Q: Which surface of the target does this nanobody cover?

A: The target is a recombinase family protein from Eubacteriales, and the binder covers a strand with its neighbouring helices and loops. All structures and outcomes here are computed predictions, untested by experiment.

Q: The target sequence is: MHQEPKAWIYCRIDAPEDVQGMLKVQRKQLMDYAEQMGFQLKGSSTDLAAGNSDVLPGWEYFLKTAPLQQVEVLLVHNLSQIHRDTCQALRILEQLQKMGIAVYSPLEGKLKFGFQRIIGRMEGIQ

The starting nanobody is: DVQLVESGGGLVQPGGSLRLSCAASGRSISIFIMGWFRQAPGKEREFVVAISADGNTKDAVSLEGRFTISRDNAKNTVYLQINSLRPEDTAVYYCASSLDSYNLRGLGPRDFDYWGQGTLVTVSS

Computed backbone of the complex, before any changes:
């Protein structure tokens, strides 16, 4: 396939260290999902949230880099990976949509808001 | 899963140079931070150098720029060039792969998920 939507993987765990390999498992699941969906991976980032920090360098790096790499899709395990507070997570999703970035989760299938924009770009190219 | 295999270690003279290779298999490493660590006898594993997916590098300040990392994504391979070798550079050198693509701040062993078995570099005294 010539033109694949450009995607970014974001993973997060609530621990100071990934001693159980949870980030590795989440990354593999999201990489497999990206392959199934035909997305071109442009990068990935991760955060270890020790439960007491609002500093998320992996998220900040995604936000800084996504426009530069023309990212159109963000892959996460679930909504809580974006923010623990559902209201705040939904506000962030709206902000991402305004940036042209749709969010996908394998747990909910491919059906997220912004779905038409991503499919339309693929069809518009084809 | 990524499998990493180092090669190129050996016995070298002080002042010499050496190039280590790290062949990756299982997945492309093109979107990962790749790095080199070393562990001298009786010491803890220490960071040497890393390279991001977009080609930026970071090295340990104490190594005075003698260590250079490079990446060949077409060969799925990472290299470590070591110049002006000193006896204190004697160590087992490890290749490692991170889940992050770009963030080179504060890299330590816990930030890397896939590790090679290491290759021994011995610098004669």
């Amino acid at each position: 396939m010539h033109q694949e939507p450009k995607a970014w993987i974001y993973c997060r765990i609530d621990a100071p260290e990934d001693v159980q390999g949870m980030l590795k498992v989440q990354r593999k699941q999201l990489m497999d999902y990206a392959e199934q969906m035909g997305f071109q991976l442009k990068g990935s980032s991760t955060d270890l949230a020790a439960g007491n920090s609002d500093v998320l360098p992996g998220w900040e790096y995604f936000l800084k880099t996504a426009p530069l790499q023309q990212v159109e899709v963000l892959l996460v395990h679930n909504l809580s990976q974006i923010h623990r507070d559902t209201c705040q997570a939904l506000r962030i999703l709206e902000q991402l949509q305004k940036m042209g970035i749709a969010v996908y989760s394998p747990l909910e299938g491919k059906l997220k808001f912004g779905f038409q924009r991503i499919i339309g770009r693929m069809e518009g190219i084809q | 899963d990524v499998q990493l295999v180092e090669s190129g270690g050996g016995l070298v003279q002080p002042g010499g140079s050496l190039r280590l290779s790290c062949a990756a298999s299982g997945r492309s490493i093109s979107i990962f931070i790749m790095g080199w660590f070393r562990q001298a006898p009786g010491k803890e594993r220490e960071f040497v150098v890393a390279i991001s997916a977009d080609g930026n590098t970071k090295d340990a300040v104490s190594l005075e720029g003698r260590f250079t990392i490079s990446r060949d994504n077409a060969k799925n391979t990472v290299y470590l060039q070591i110049n002006s070798l000193r006896p204190e550079d004697t160590a087992v050198y490890y290749c490692a792969s991170s889940l992050d693509s770009y963030n080179l701040r504060g890299l330590g062993p816990r930030d890397f998920d896939y590790w090679g078995q290491g290759t021994l570099v011995t610098v004669s005294s």

Where do they meet?

A: Numbering runs sequentially along each chain, without an antibody scheme. Binder CDR3 residues 99 to 102 follow the strand around target S44, while CDR1 rests against target M31 and L41. Each candidate modifies the best design so far, the incumbent, and is compared with it.

Q: Can I order R110E without worrying about losing binding?

A: Yes, predicted binding holds about steady. Binder position 110 loses its salt bridge to target E17 and only grazes target K24. A new bridge from binder D1 to target K28 may compensate. The starting design remains the incumbent.

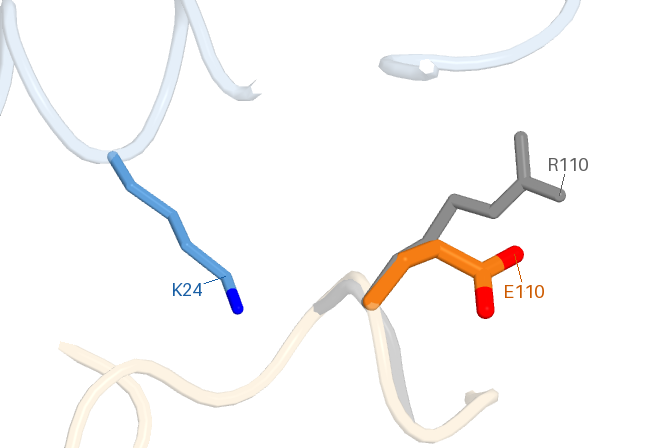
R110E near target K24, with the old binder laid onto the new pose; old side chains are gray, new ones orange and target residues blue. Here and below, any dashes link polar atoms that lie close in one sampled model; only those that persist from model to model count as bonds in the text.

Q: What does D100G+S101L+Y102F do to the strength of the complex?

A: It is predicted to weaken it greatly, leaving no reliable pose. In the incumbent, these residues hydrogen-bond to target T46, S44 and the K42 backbone, respectively. Removing their polar groups probably hurts, though their effects cannot be separated.

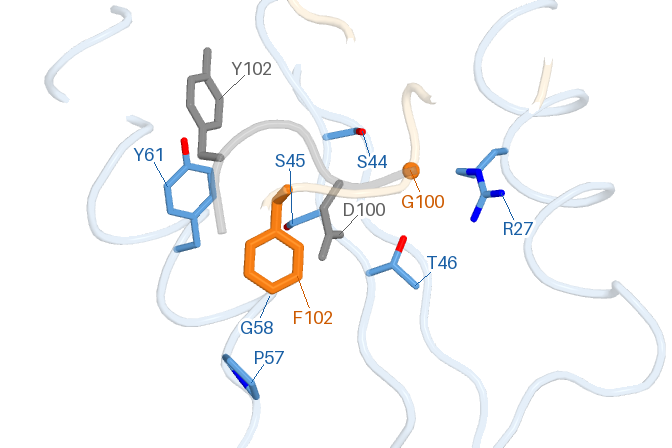
Y102F and D100G with target S44, T46 and Y61.

Q: Does L99R+L104F gain or lose affinity?

A: It gains predicted affinity and becomes the incumbent. Binder L99 lies against target L23 and R27; arginine lies against target L23 and T46, keeping the backbone bond to target S44. Binder R105 gains a bond to the target T46 backbone and a salt bridge to target D47. Position 104 makes no steady contact either way, but neither mutation can take sole credit.

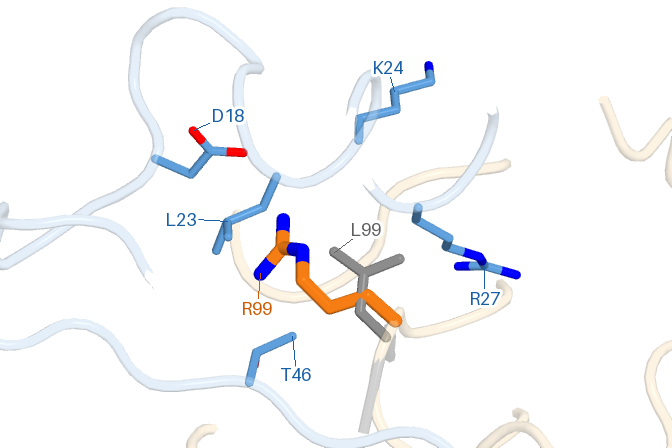
L99R with target L23, R27 and T46.

Q: Does I31V+S98D+Y102V give better affinity than the incumbent has?

A: No, predicted affinity is far poorer, with no dependable placement. Binder I31 covers target L41 to G43, S98 bonds through its backbone to target R27, and Y102 leans on target W8 and Y61. The smaller valines may leave those surfaces underfilled.

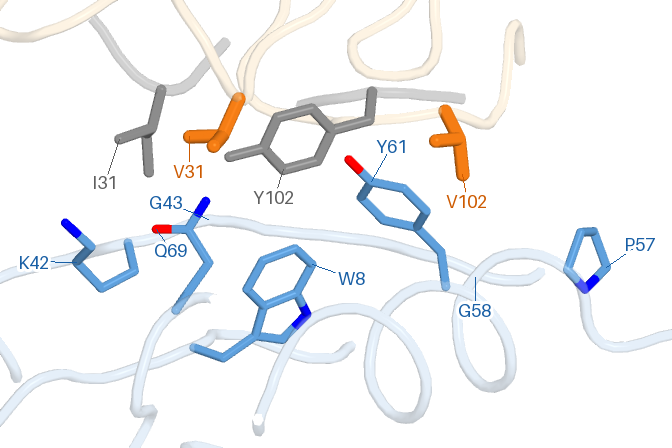
Y102V and I31V with target W8, K42, G43 and Y61.

Q: How does F32L+S101D bind compared with the incumbent?

A: Far more weakly in the prediction, and its pose is uncertain. Binder F32 touches target R27, M31 and S44, while S101 pairs backbone to backbone with target S44. A charged aspartate may fit poorly so near the strand, though losing the aromatic ring could also matter.

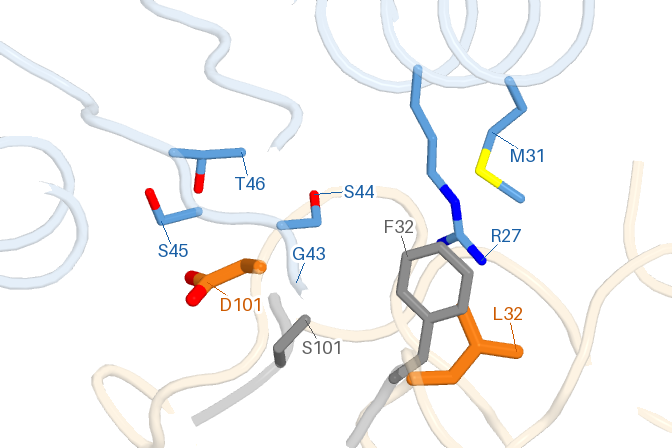
S101D and F32L laid onto the earlier pose, with target R27, M31 and S44.

Q: Can I order R99L+R110E without losing binding?

A: No, predicted binding drops. Leucine contacts target R27 and M31 instead of L23 and T46, and position 110 loses its bridge to target E17. Binder Y102 also loses its bond to target K42. Since R110E alone is neutral in the starting design, R99L is the likelier cause.

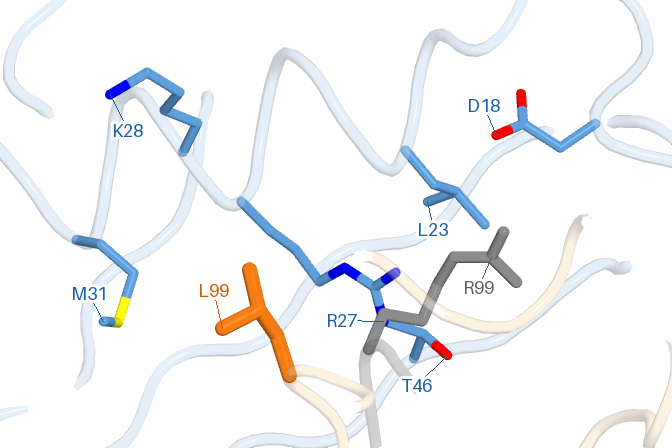
R99L with target L23, R27, M31 and T46.

Q: What does S101N+D113V do to the complex?

A: It weakens it sharply in the model, which finds no convincing pose. Binder D113 touches target K24 and forms a salt bridge with target R27, which valine cannot do. Asparagine may also crowd the serine's place beside target G43 and S44.

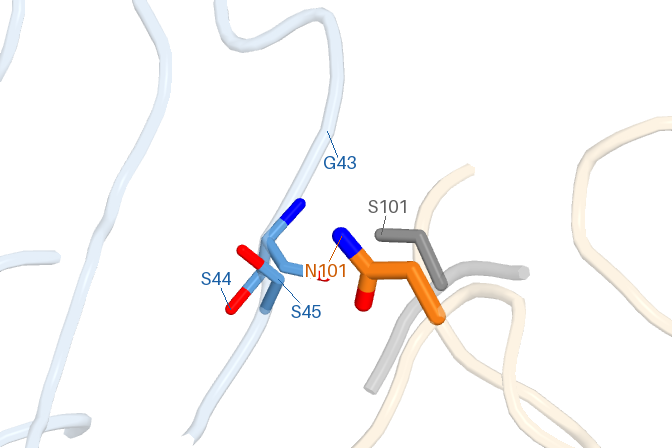
S101N laid onto the earlier pose, with target G43, S44 and S45.

Q: Explain whether R105Y gains or loses affinity.

A: It loses predicted affinity. Tyrosine lies along target T46 to L48 and hydrogen-bonds to target D47, but gives up arginine's salt bridge there and its bond to the target T46 backbone. Binder R27 also loses its bridge to target D32. The added packing apparently falls short in this setting.

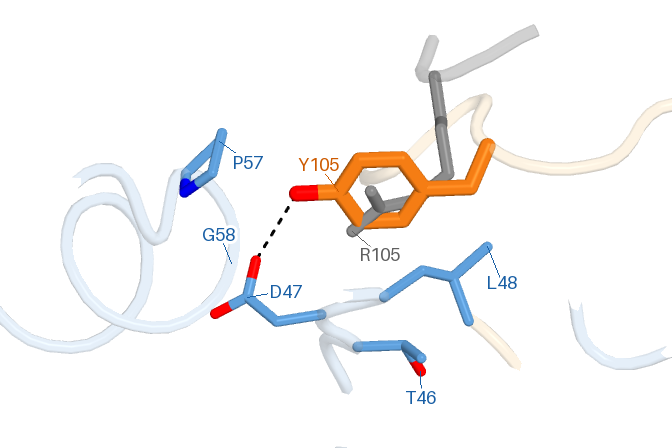
R105Y with target T46, D47 and L48.

Q: Does S97D+S101N+D113R give better affinity?

A: No, computed affinity is far poorer, and the placement is unreliable. Binder S97 only brushes target R27, but S101 sits against the strand and D113 pairs with that same arginine. Crowding at 101 and charge repulsion at 113 are both plausible.

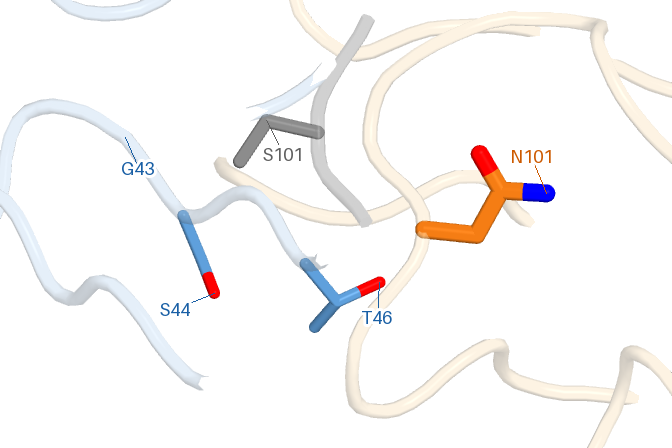
S101N superposed on the earlier pose, with target G43, S44 and T46.

Q: Describe how R99K binds compared with the incumbent.

A: It is predicted to bind far more weakly, without a trustworthy pose. Lysine keeps the charge, so charge alone seems insufficient. Arginine's reach and flat guanidinium group may better suit the space by target L23 and T46.

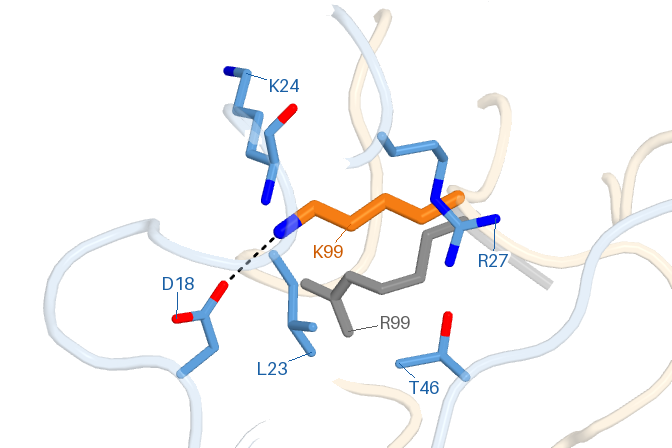
R99K with target D18, L23 and T46.

Q: Can I order I33L+S98Y+R105Y without worrying about binding?

A: Yes, predicted binding improves, making this the incumbent. Binder position 33 has no steady contact before or after, 98 trades its backbone bond to target R27 for a glancing touch, and 105 lets go of target T46 and D47. Meanwhile, binder R99 gains hydrogen bonds to target R27 and T46. R105Y alone is unfavorable, so the combination may reshape the loop; the mutated residues' own contacts do not explain the gain.

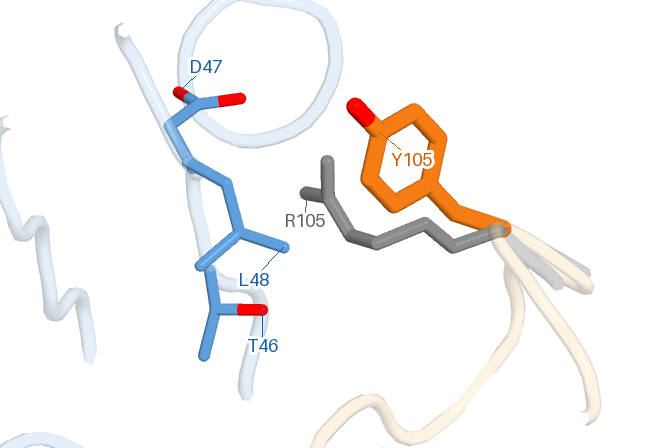
R105Y beside target T46, D47 and L48.

Q: What does D113E do to the strength of the complex?

A: It strengthens the modelled complex and is carried forward. Glutamate keeps the contacts with target K24 and the salt bridge to target R27, and now also rests against that arginine. Its extra methylene probably allows a closer fit with the same charge.

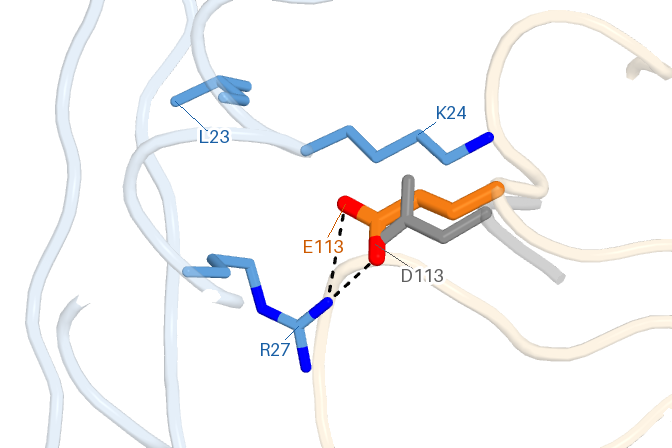
D113E with target L23, K24 and R27.

Q: Does R99Y+D100H gain or lose affinity?

A: It loses a great deal of predicted affinity, and the pose shifts. Position 99 leaves target L23 and L48 for a patch including target I9, M31 and L41. Histidine stays by the strand, but both positions lose their hydrogen bonds to target T46, which the new contacts apparently cannot replace.

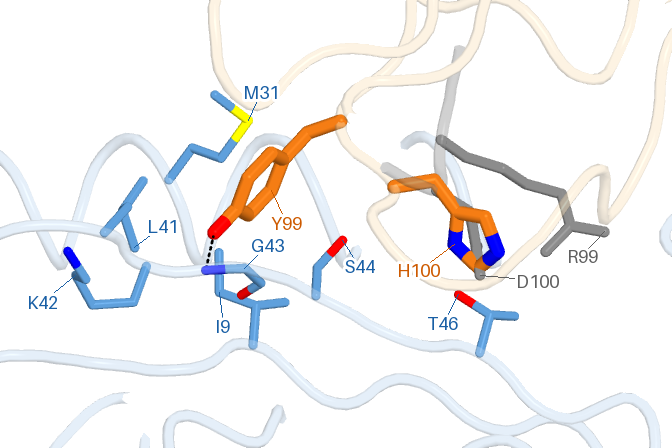
R99Y and D100H with target I9, M31, L41 and T46, the old binder laid onto the new pose.

Q: Does R27W+I31L give the binder better affinity?

A: No, predicted affinity is much poorer. Tryptophan still touches target M31 but forfeits salt bridges to target D32 and E35. Leucine keeps target L41 and K42 but loses G43. The missing charge pairs are a plausible cause, though neither mutation is tested alone.

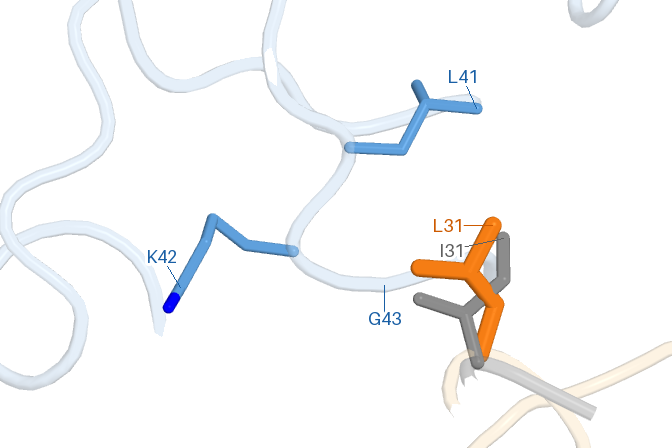
I31L with target L41, K42 and G43.

Q: How does R99N+S101N+E113D bind compared with the incumbent?

A: Much more weakly, the model predicts, with no settled pose. The mutations shorten the side chains reaching target T46 and R27 and enlarge the one beside target S44. Every candidate so far that replaces binder S101 fares badly, but always alongside other mutations.

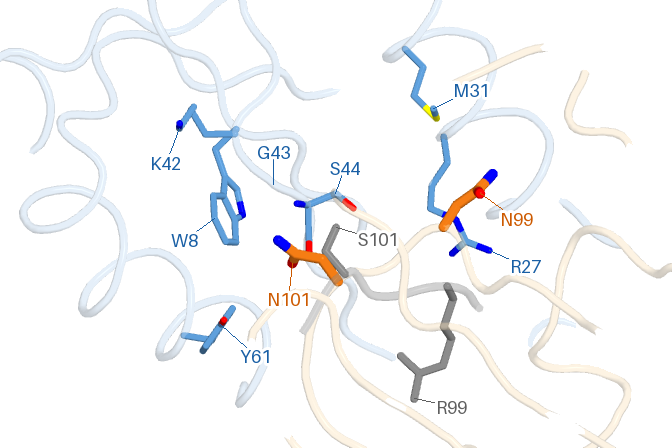
S101N and R99N with target R27, G43 and S44.

Q: Can I order R99L+Y105P+D111N and expect to keep binding?

A: No, predicted binding falls steeply and the binder shifts. Leucine moves toward target I9 and M31, losing arginine's bond to target T46. Binder Y105, which contacts target P57 in this incumbent, becomes a proline against target L48. Position 111, previously just skimming target L48, gains bonds to target D18 and R27. These apparently cannot offset the losses, which include binder Y102's contact with target W8.

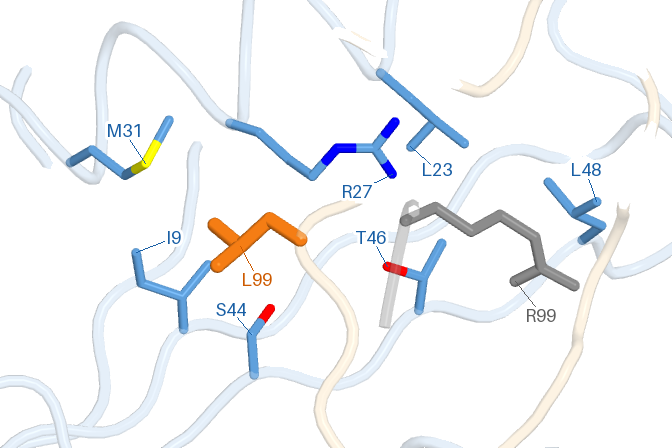
R99L with target I9, R27, M31 and T46.

Q: What does Y98W do to the complex?

A: It is predicted to weaken it greatly. Tyrosine hardly reaches target R27 and tryptophan makes no lasting contact, so direct contacts explain little. Binder R99 gains contacts while S101 loses a hydrogen bond to target S44, suggesting that the larger ring disturbs the loop.

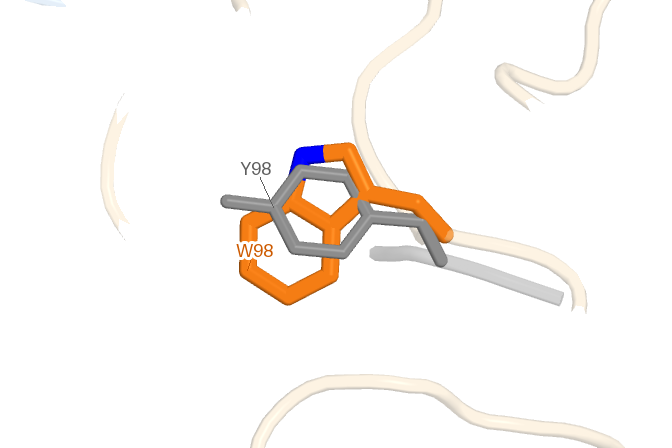
Y98W, with no target residue close enough to be drawn.

Q: Which design comes out best overall?

A: The one carrying I33L+S98Y+L99R+L104F+R105Y+D113E, with a confidently modelled interface and far better predicted binding than the start. Its sequence is: DVQLVESGGGLVQPGGSLRLSCAASGRSISIFLMGWFRQAPGKEREFVVAISADGNTKDAVSLEGRFTISRDNAKNTVYLQINSLRPEDTAVYYCASYRDSYNFYGLGPRDFEYWGQGTLVTVSS

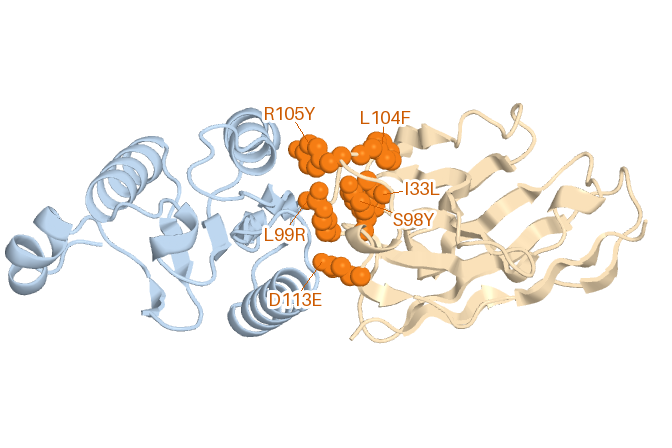
The final complex, with the target pale blue, the binder pale orange and side chains that differ from the start as orange spheres.

Q: What does this target want from a binder?

A: The predictions favor a CDR3 fitted closely to the target strand: arginine at 99 and aspartate at 100 bonding to target T46, a small serine at 101 pairing with target S44, and tyrosine at 102 against target W8 and Y61. Of these, only the arginine is supported by a single mutation.

Around that core, they favor glutamate at binder 113 for target R27. Combined mutations also suggest keeping binder R27 for target D32 and E35, and hydrophobic I31 and F32 for target L41 and M31. Binder R110's salt bridge looks dispensable in the starting design, and the preference at 105 depends on the accompanying mutations.

They argue against lysine at 99, tryptophan at 98, and combinations that enlarge 101, strip polar groups from the strand-facing residues or remove the negative charge at 113.